Substitutions in a nanobody against a bacterial DUF5615 protein

The target is a DUF5615 domain-containing protein from bacteria, possibly a single domain of it: MKLLFDQNLSFRLVKALQVEYPDSQHVRDVGLGEASDEAVWRYAAEHGYTVVTKDADFHQRSFLFGAPPKVVWLRCGNASTQVIETLLHRHYKDLLQFSANEEGSFLVIE

The starting nanobody, numbered sequentially along the chain like the target, is: QVQLVESGGGLVQAGGSLRLSCAASGFTYSVWRMEWYRQAPGKEREGLASIDADGHGTRYADSVKGRFTISRDNAKNTVYLQMNSLKPEDTAVYYCNVLLKLSEYAKLMYWGQGTQVTVSA

In silico complex, binder last:
């Protein structure tokens, strides 16, 4: 399972999570740091990423268009990058289960 | 497979009332929460109301508080939205969703296809 972290998340998460989430990227590192949500959405769908975001902006697109891409919404407020890293480590099994779920397109973690 | 079916939409005059229904089926996970949203053309989707699985925790957006009431029938996994004192500004496609408990901290979210509500002046 490879993750695409949106602009509101730290690019440092890529390296911090590389053991459990190999081949993950940040939108900055794929040339999408200033791209629209639509462009990020299309890129994730085309390249097999699960989008990870802190806000509800992808909620609407996931609702209208479904997977791909799958979306993970972190309802963690203004949590630090370290807290977000811990959250993604802790919920690794939940994300694996979500990745294997053929009908699920949107996961909420809090 | 999870299905949500909204019904009860239609055309109504300002000041009127409608009752929306949403029936959820096709899942093995327990329901954590059901919610109503709406989306007007060219606008972002707006959360309107939510109800917890036990029926005690209801929440409302300020734009609809006092006019809209969420309720549910636990036996049928059906949620309702009673909409009173409707305004032209309430014109939108209304969507329900369900959050299914994957674990203590992770929920799967599924949406219905929506039902149109049009409020004429």
């Amino acid at each position: 399972m490879k993750l695409l972290f949106d602009q509101n998340l730290s690019f440092r998460l890529v390296k911090a999570l590389q053991v459990e989430y190999p081949d993950s990227q940040h939108v900055r590192d794929v040339g999408l740091g200033e791209a629209s949500d639509e462009a990020v959405w299309r890129y994730a769908a085309e390249h097999g990423y699960t989008v990870v975001t802190k806000d509800a902006d992808f909620h609407q697109r996931s609702f209208l268009f479904g997977a791909p891409p799958k979306v993970v919404w972190l309802r963690c407020g203004n949590a630090s990058t370290q807290v977000i890293e811990t959250l993604l480590h802790r919920h690794y099994k939940d994300l694996l289960q979500f990745s294997a779920n053929e009908e699920g397109s949107f996961l909420v973690i809090e | 497979q999870v299905q949500l079916v909204e019904s009860g939409g239609g055309l109504v005059q300002a000041g009127g009332s409608l009752r929306l229904s949403c029936a959820a089926s096709g899942f093995t996970y327990s329901v954590w929460r059901m919610e109503w949203y709406r989306q007007a053309p060219g606008k972002e989707r707006e959360g309107l109301a939510s109800i917890d699985a036990d029926g005690h925790g209801t929440r409302y957006a300020d734009s609809v508080k006092g006019r809209f009431t969420i309720s549910r029938d636990n036996a049928k996994n059906t949620v309702y939205l009673q909409m009173n004192s409707l305004k032209p500004e309430d014109t939108a496609v209304y969507y329900c969703n369900v959050l299914l408990k994957l674990s203590e901290y992770a929920k799967l979210m599924y949406w219905g296809q929506g039902t149109q509500v049009t409020v004429s002046a």

All structures and binding outcomes here are computational predictions, and none has been measured.

Trial 1 makes Leu108Arg in the binder's CDR3 loop, and the predicted hold on the target is weaker. Leucine packs against the target's Phe98 and Leu107, whereas the arginine variant cannot be placed with confidence. A charged side chain probably suits this greasy patch poorly.

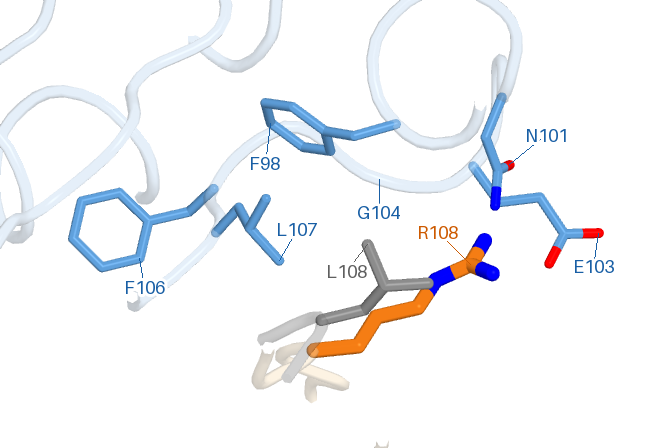
Leu108Arg near the target's Phe98 and Leu107, with the old side chain gray, the new one orange and target residues blue. Throughout, dashed lines are the polar contacts of just the one model drawn; a bond that most other predictions lack is treated as absent in the text.

In trial 2, Ser103Gln in CDR3 leaves the modelled hold looser than the baseline's, still the starting design. Serine hydrogen-bonds to Asp94 on a target helix. Glutamine can also donate hydrogen bonds but may be too long here, though the variant's pose is too uncertain to tell.

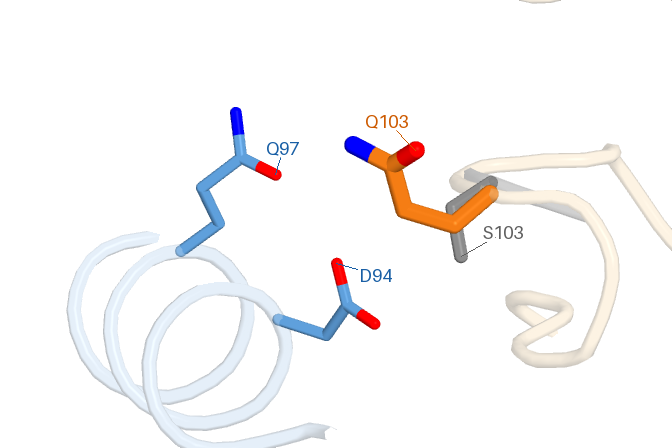
Ser103Gln beside the target's Asp94 and Gln97.

With Leu108Ile, trial 3, binding is predicted to be about as strong as in the baseline. Isoleucine keeps the size and hydrophobicity that leucine offers the target's Phe98 and Leu107. No reliable pose emerges, however, so that packing may not survive. Leucine stays.

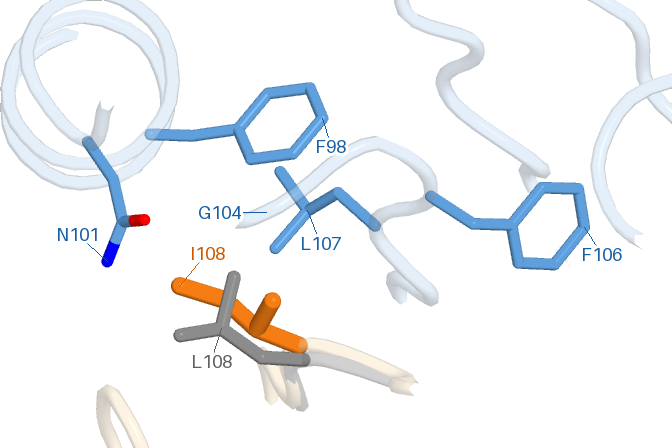
Leu108Ile with the target's Phe98 and Leu107.

Should trial 4's Ala106Lys + Lys107Tyr + Leu108Phe + Tyr110Met be adopted, the target is expected to be held more weakly. The original CDR3 residues touch the target's Asp94, Val108 and Glu110, Phe98 and Leu107, and Glu103 and Gly104, respectively. The variant has no dependable pose, and no single substitution can be blamed.

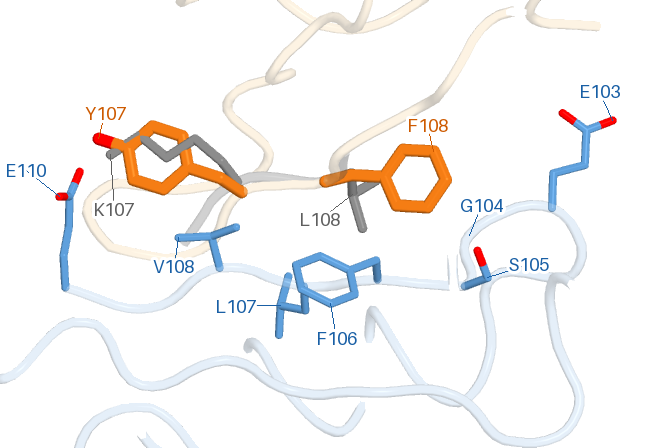
Lys107Tyr and Leu108Phe, laid onto the baseline's pose, near the target's Phe106, Leu107, Val108 and Glu110.

In trial 5's Tyr105Arg variant, the computed hold is essentially unchanged. Like tyrosine, this CDR3 arginine rests on the target's His91 and makes a backbone hydrogen bond with its Glu110, but it brings positive charge near the target's Arg90. The binder's Lys107 loses its salt bridge to Glu110, while its Met109 gains packing on the target's Val108. The aromatic ring seems dispensable, but the baseline stands.

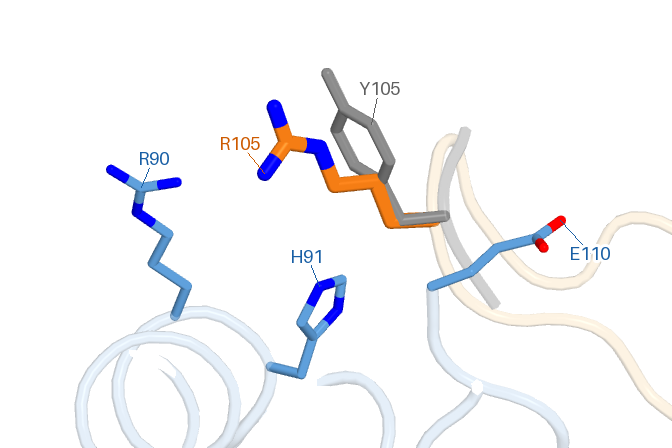
Tyr105Arg among the target's Arg90, His91 and Glu110.

Trial 6, Ser103Arg, loosens the predicted hold. Arginine could in principle pair with the target's Asp94, serine's hydrogen-bond partner, yet no convincing pose results. Together with the glutamine trial, this suggests that a short side chain matters more here than complementary charge.

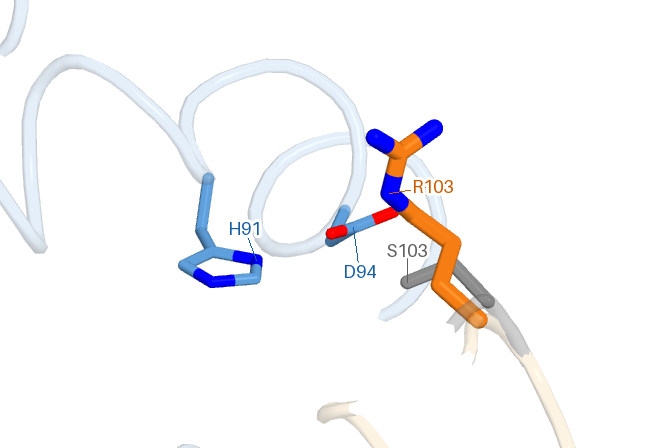
Ser103Arg near the target's His91 and Asp94.

Trial 7 combines Leu102His + Ala106Asn + Leu108Asn + Met109Gly, and modelled binding is weaker than in the baseline. These CDR3 substitutions remove nonpolar side chains that pack on the target's Asp94, Gln97, Phe98, Leu107, His59 and Phe106. Losing so much hydrophobic surface is a plausible cause, but the pose is uncertain and the effects cannot be separated.

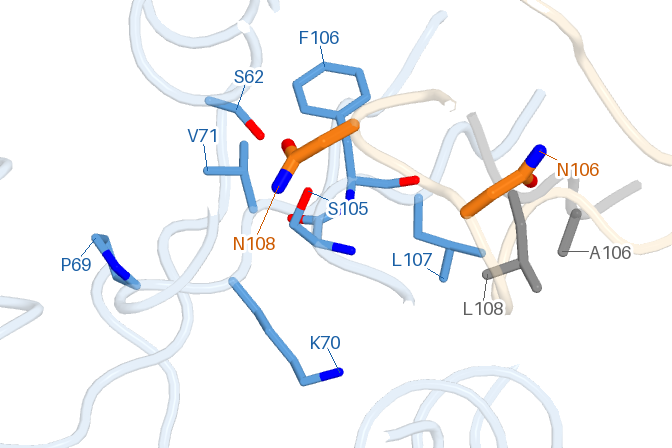
Leu108Asn and Ala106Asn, laid onto the baseline's pose, with target residues including Pro69, Lys70, Phe106 and Leu107.

With Lys107Gly in trial 8, the target is expected to be held far more tightly. Glycine keeps the backbone hydrogen bond to Val108 on a target strand and gives up lysine's salt bridge to the target's Glu110. The binder's CDR1 now takes over: Trp32 packs on Glu110, Arg33 forms a salt bridge with it, and Glu35 forms one with the target's Arg75. Meanwhile the binder's Tyr37 leaves the target's His59, and its Tyr105 stops packing on His91 and Glu110. Removing the long side chain probably lets the binder settle into a better fit. This variant becomes the baseline.

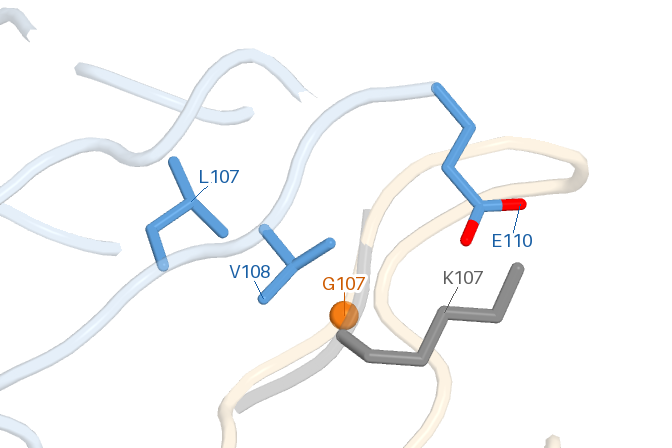
Lys107Gly opposite the target's Leu107, Val108 and Glu110.

Trial 9 introduces Tyr29Leu + Leu102Lys + Ser103Met + Ala106Leu, and the predicted hold is far weaker. In the baseline, CDR1's Tyr29 hydrogen-bonds to the target's Gln97, and the other three residues meet its Asp94. The new side chains cannot make the hydrogen bonds of tyrosine and serine, and may crowd this helix. Without a trustworthy pose, their separate roles are unknown.

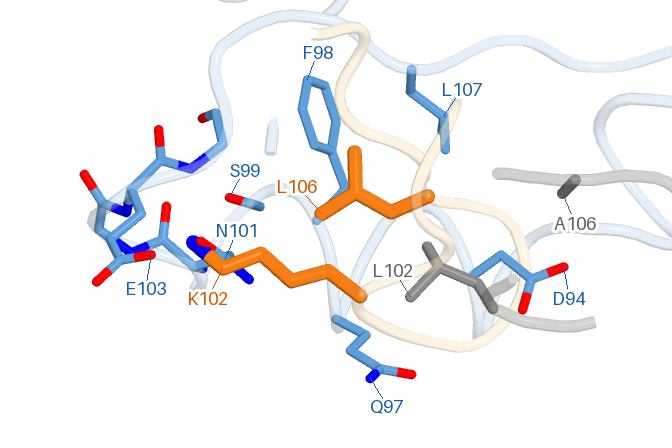
Ala106Leu and Leu102Lys, laid onto the baseline's pose, near the target's Asp94, Gln97 and Phe98.

In trial 10, Met109Asn leaves the computed hold far looser. Methionine packs on Trp73, Phe106 and Val108 of the target's strands. Asparagine keeps the backbone hydrogen bond and packing with Phe106 but loses the other two partners, while the binder's Tyr37 returns to the target's His59. A short polar side chain likely leaves this hydrophobic surface poorly covered.

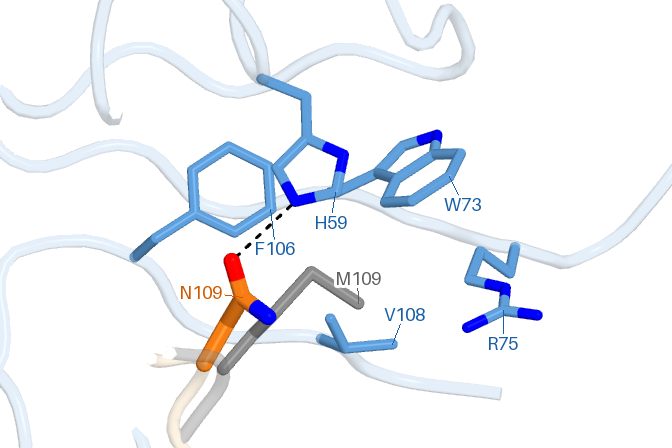
Met109Asn against the target's Trp73, Phe106 and Val108.

In the Leu102Met variant of trial 11, predicted binding is far weaker than in the baseline. Leucine packs on the target's Asp94, and methionine also reaches its Gln97 and Leu107. The binder's Tyr37, Arg45 and Tyr105 gain packing on the target's His59, Gln60 and His91, respectively. These contacts do not explain the loss, a reminder that more contact need not mean a better design.

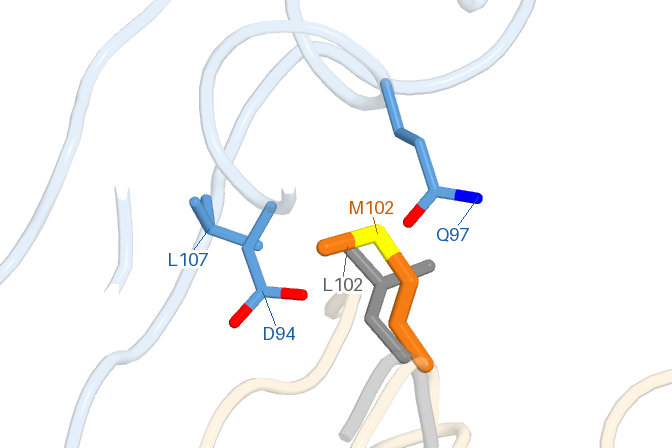
Leu102Met with the target's Asp94, Gln97 and Leu107.

Should Tyr110Asn be adopted in trial 12, the target is expected to be held about equally tightly. This CDR3 tyrosine only grazes Glu103 and Gly104 in a target loop, and asparagine grazes just Glu103, so there is probably little to lose. The binder's Tyr29 gains a hydrogen bond to the target's Asn101, and its Arg45 packs on His59. Tyrosine stays.

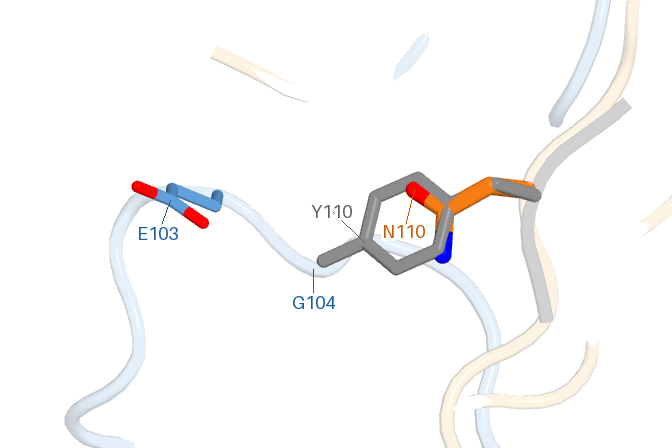
Tyr110Asn beside the target's Glu103 and Gly104.

With trial 13's Leu99Asn, in CDR3, the modelled hold is weaker. Leucine packs on the target's Val108, which the polar asparagine hardly reaches. The likely cost is lost hydrophobic contact with that strand.

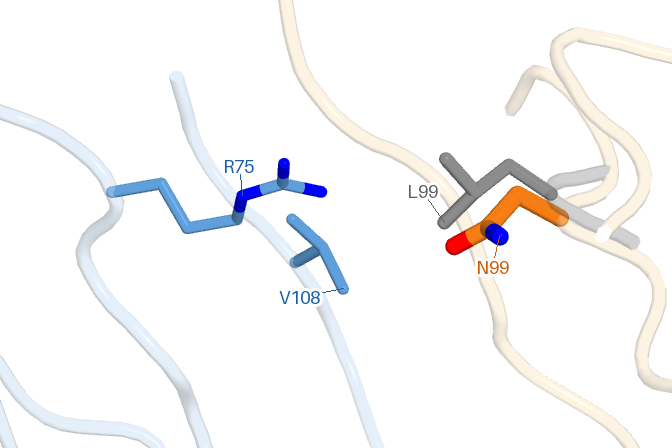
Leu99Asn near the target's Arg75 and Val108.

Trial 14, Leu102Ile, leaves the predicted hold far looser. Isoleucine loses leucine's packing on the target's Asp94 and only brushes its Leu107. Since methionine also fares badly in this baseline, the position seems sensitive to shape as well as hydrophobicity.

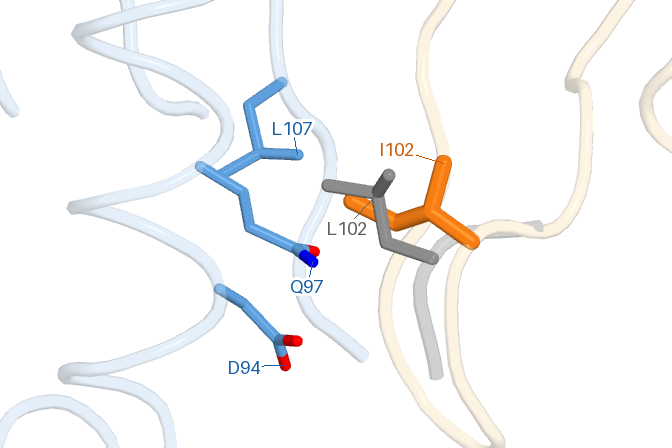
Leu102Ile with the target's Asp94, Gln97 and Leu107.

In trial 15's Leu99Ala variant, computed binding is weaker than in the baseline. Alanine is nonpolar but makes no lasting contact with the target. Read alongside asparagine, this suggests the position needs enough hydrophobic bulk to reach the target's Val108.

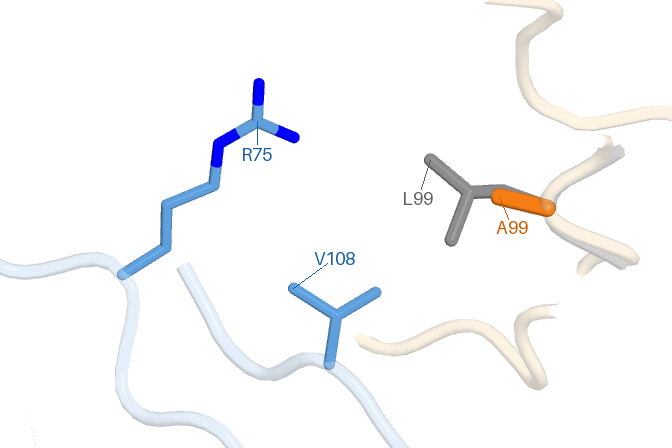
Leu99Ala near the target's Arg75 and Val108.

With Tyr105Gly, trial 16, the target is expected to be held more tightly. In this baseline, tyrosine contributes only a backbone hydrogen bond to the target's Glu110, which glycine preserves. The binder's Arg45 also gains packing on the target's His59. Dropping an idle ring and freeing the backbone may help the loop sit against the target. This variant becomes the baseline.

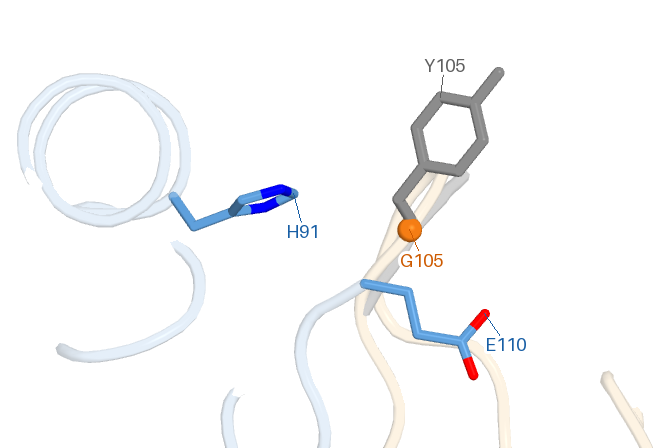
Tyr105Gly beside the target's His91 and Glu110.

Trial 17 makes Tyr29Arg + Asp52Ser + Leu102Met + Met109Leu, and the predicted hold is stronger. Arg29 trades tyrosine's hydrogen bond to the target's Gln97 for glancing contact with Gln97 and Glu103. Position 52, in CDR2, has no steady contact before or after. Met102 packs on the target's Gln97 as well as Asp94, and Leu109 keeps methionine's contacts with the target's Trp73, Phe106 and Val108. The binder's Arg33 loses its salt bridge to the target's Glu110, and its Ala106 leaves Asp94. The contacts do not explain the gain, and no one substitution earns the credit. Leu102Met alone was strongly unfavorable in an earlier baseline, so context may matter. All four are kept.

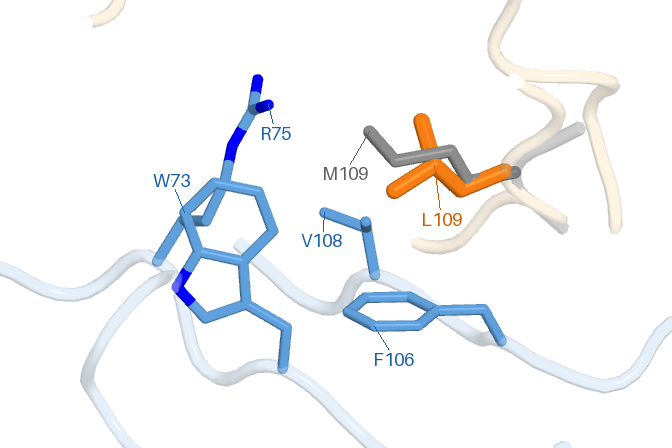
Met109Leu against the target's Trp73, Phe106 and Val108.

The best design therefore carries Tyr29Arg + Asp52Ser + Leu102Met + Tyr105Gly + Lys107Gly + Met109Leu. It has a confidently modelled interface and is predicted to bind far better than the start: QVQLVESGGGLVQAGGSLRLSCAASGFTRSVWRMEWYRQAPGKEREGLASISADGHGTRYADSVKGRFTISRDNAKNTVYLQMNSLKPEDTAVYYCNVLLKMSEGAGLLYWGQGTQVTVSA

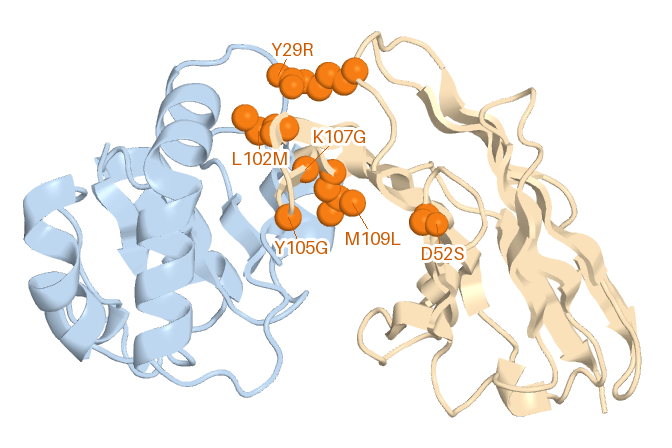
The whole final complex, with the target pale blue, the binder pale orange and side chains that differ from the start as orange spheres.

The predictions favor a CDR3 that runs along the target's C-terminal strand, with backbone hydrogen bonds from binder positions 105, 107 and 109 to the target's Glu110, Val108 and Phe106. Glycine is preferred at 105 and especially 107. Hydrophobic side chains complete the fit: leucine at 99 on the target's Val108, leucine at 108 on its Phe98, and leucine or methionine at 109 on its Trp73, Phe106 and Val108. Facing the target's Asp94, the models favor serine at 103 and leucine at 102, with methionine succeeding there only alongside other changes.

Around this core, the binder's Trp32 meets the target's Glu110 and its Glu35 pairs with Arg75. Framework residues Tyr37, Gln39, Arg45 and Trp111 engage the target's Trp73, Gln60, His59 and Phe63, although none of these supporting positions was varied. Binder position 110 appears tolerant. The predictions argue against short or polar side chains at 99, asparagine at 109, arginine at 108, long side chains at 103 and isoleucine at 102.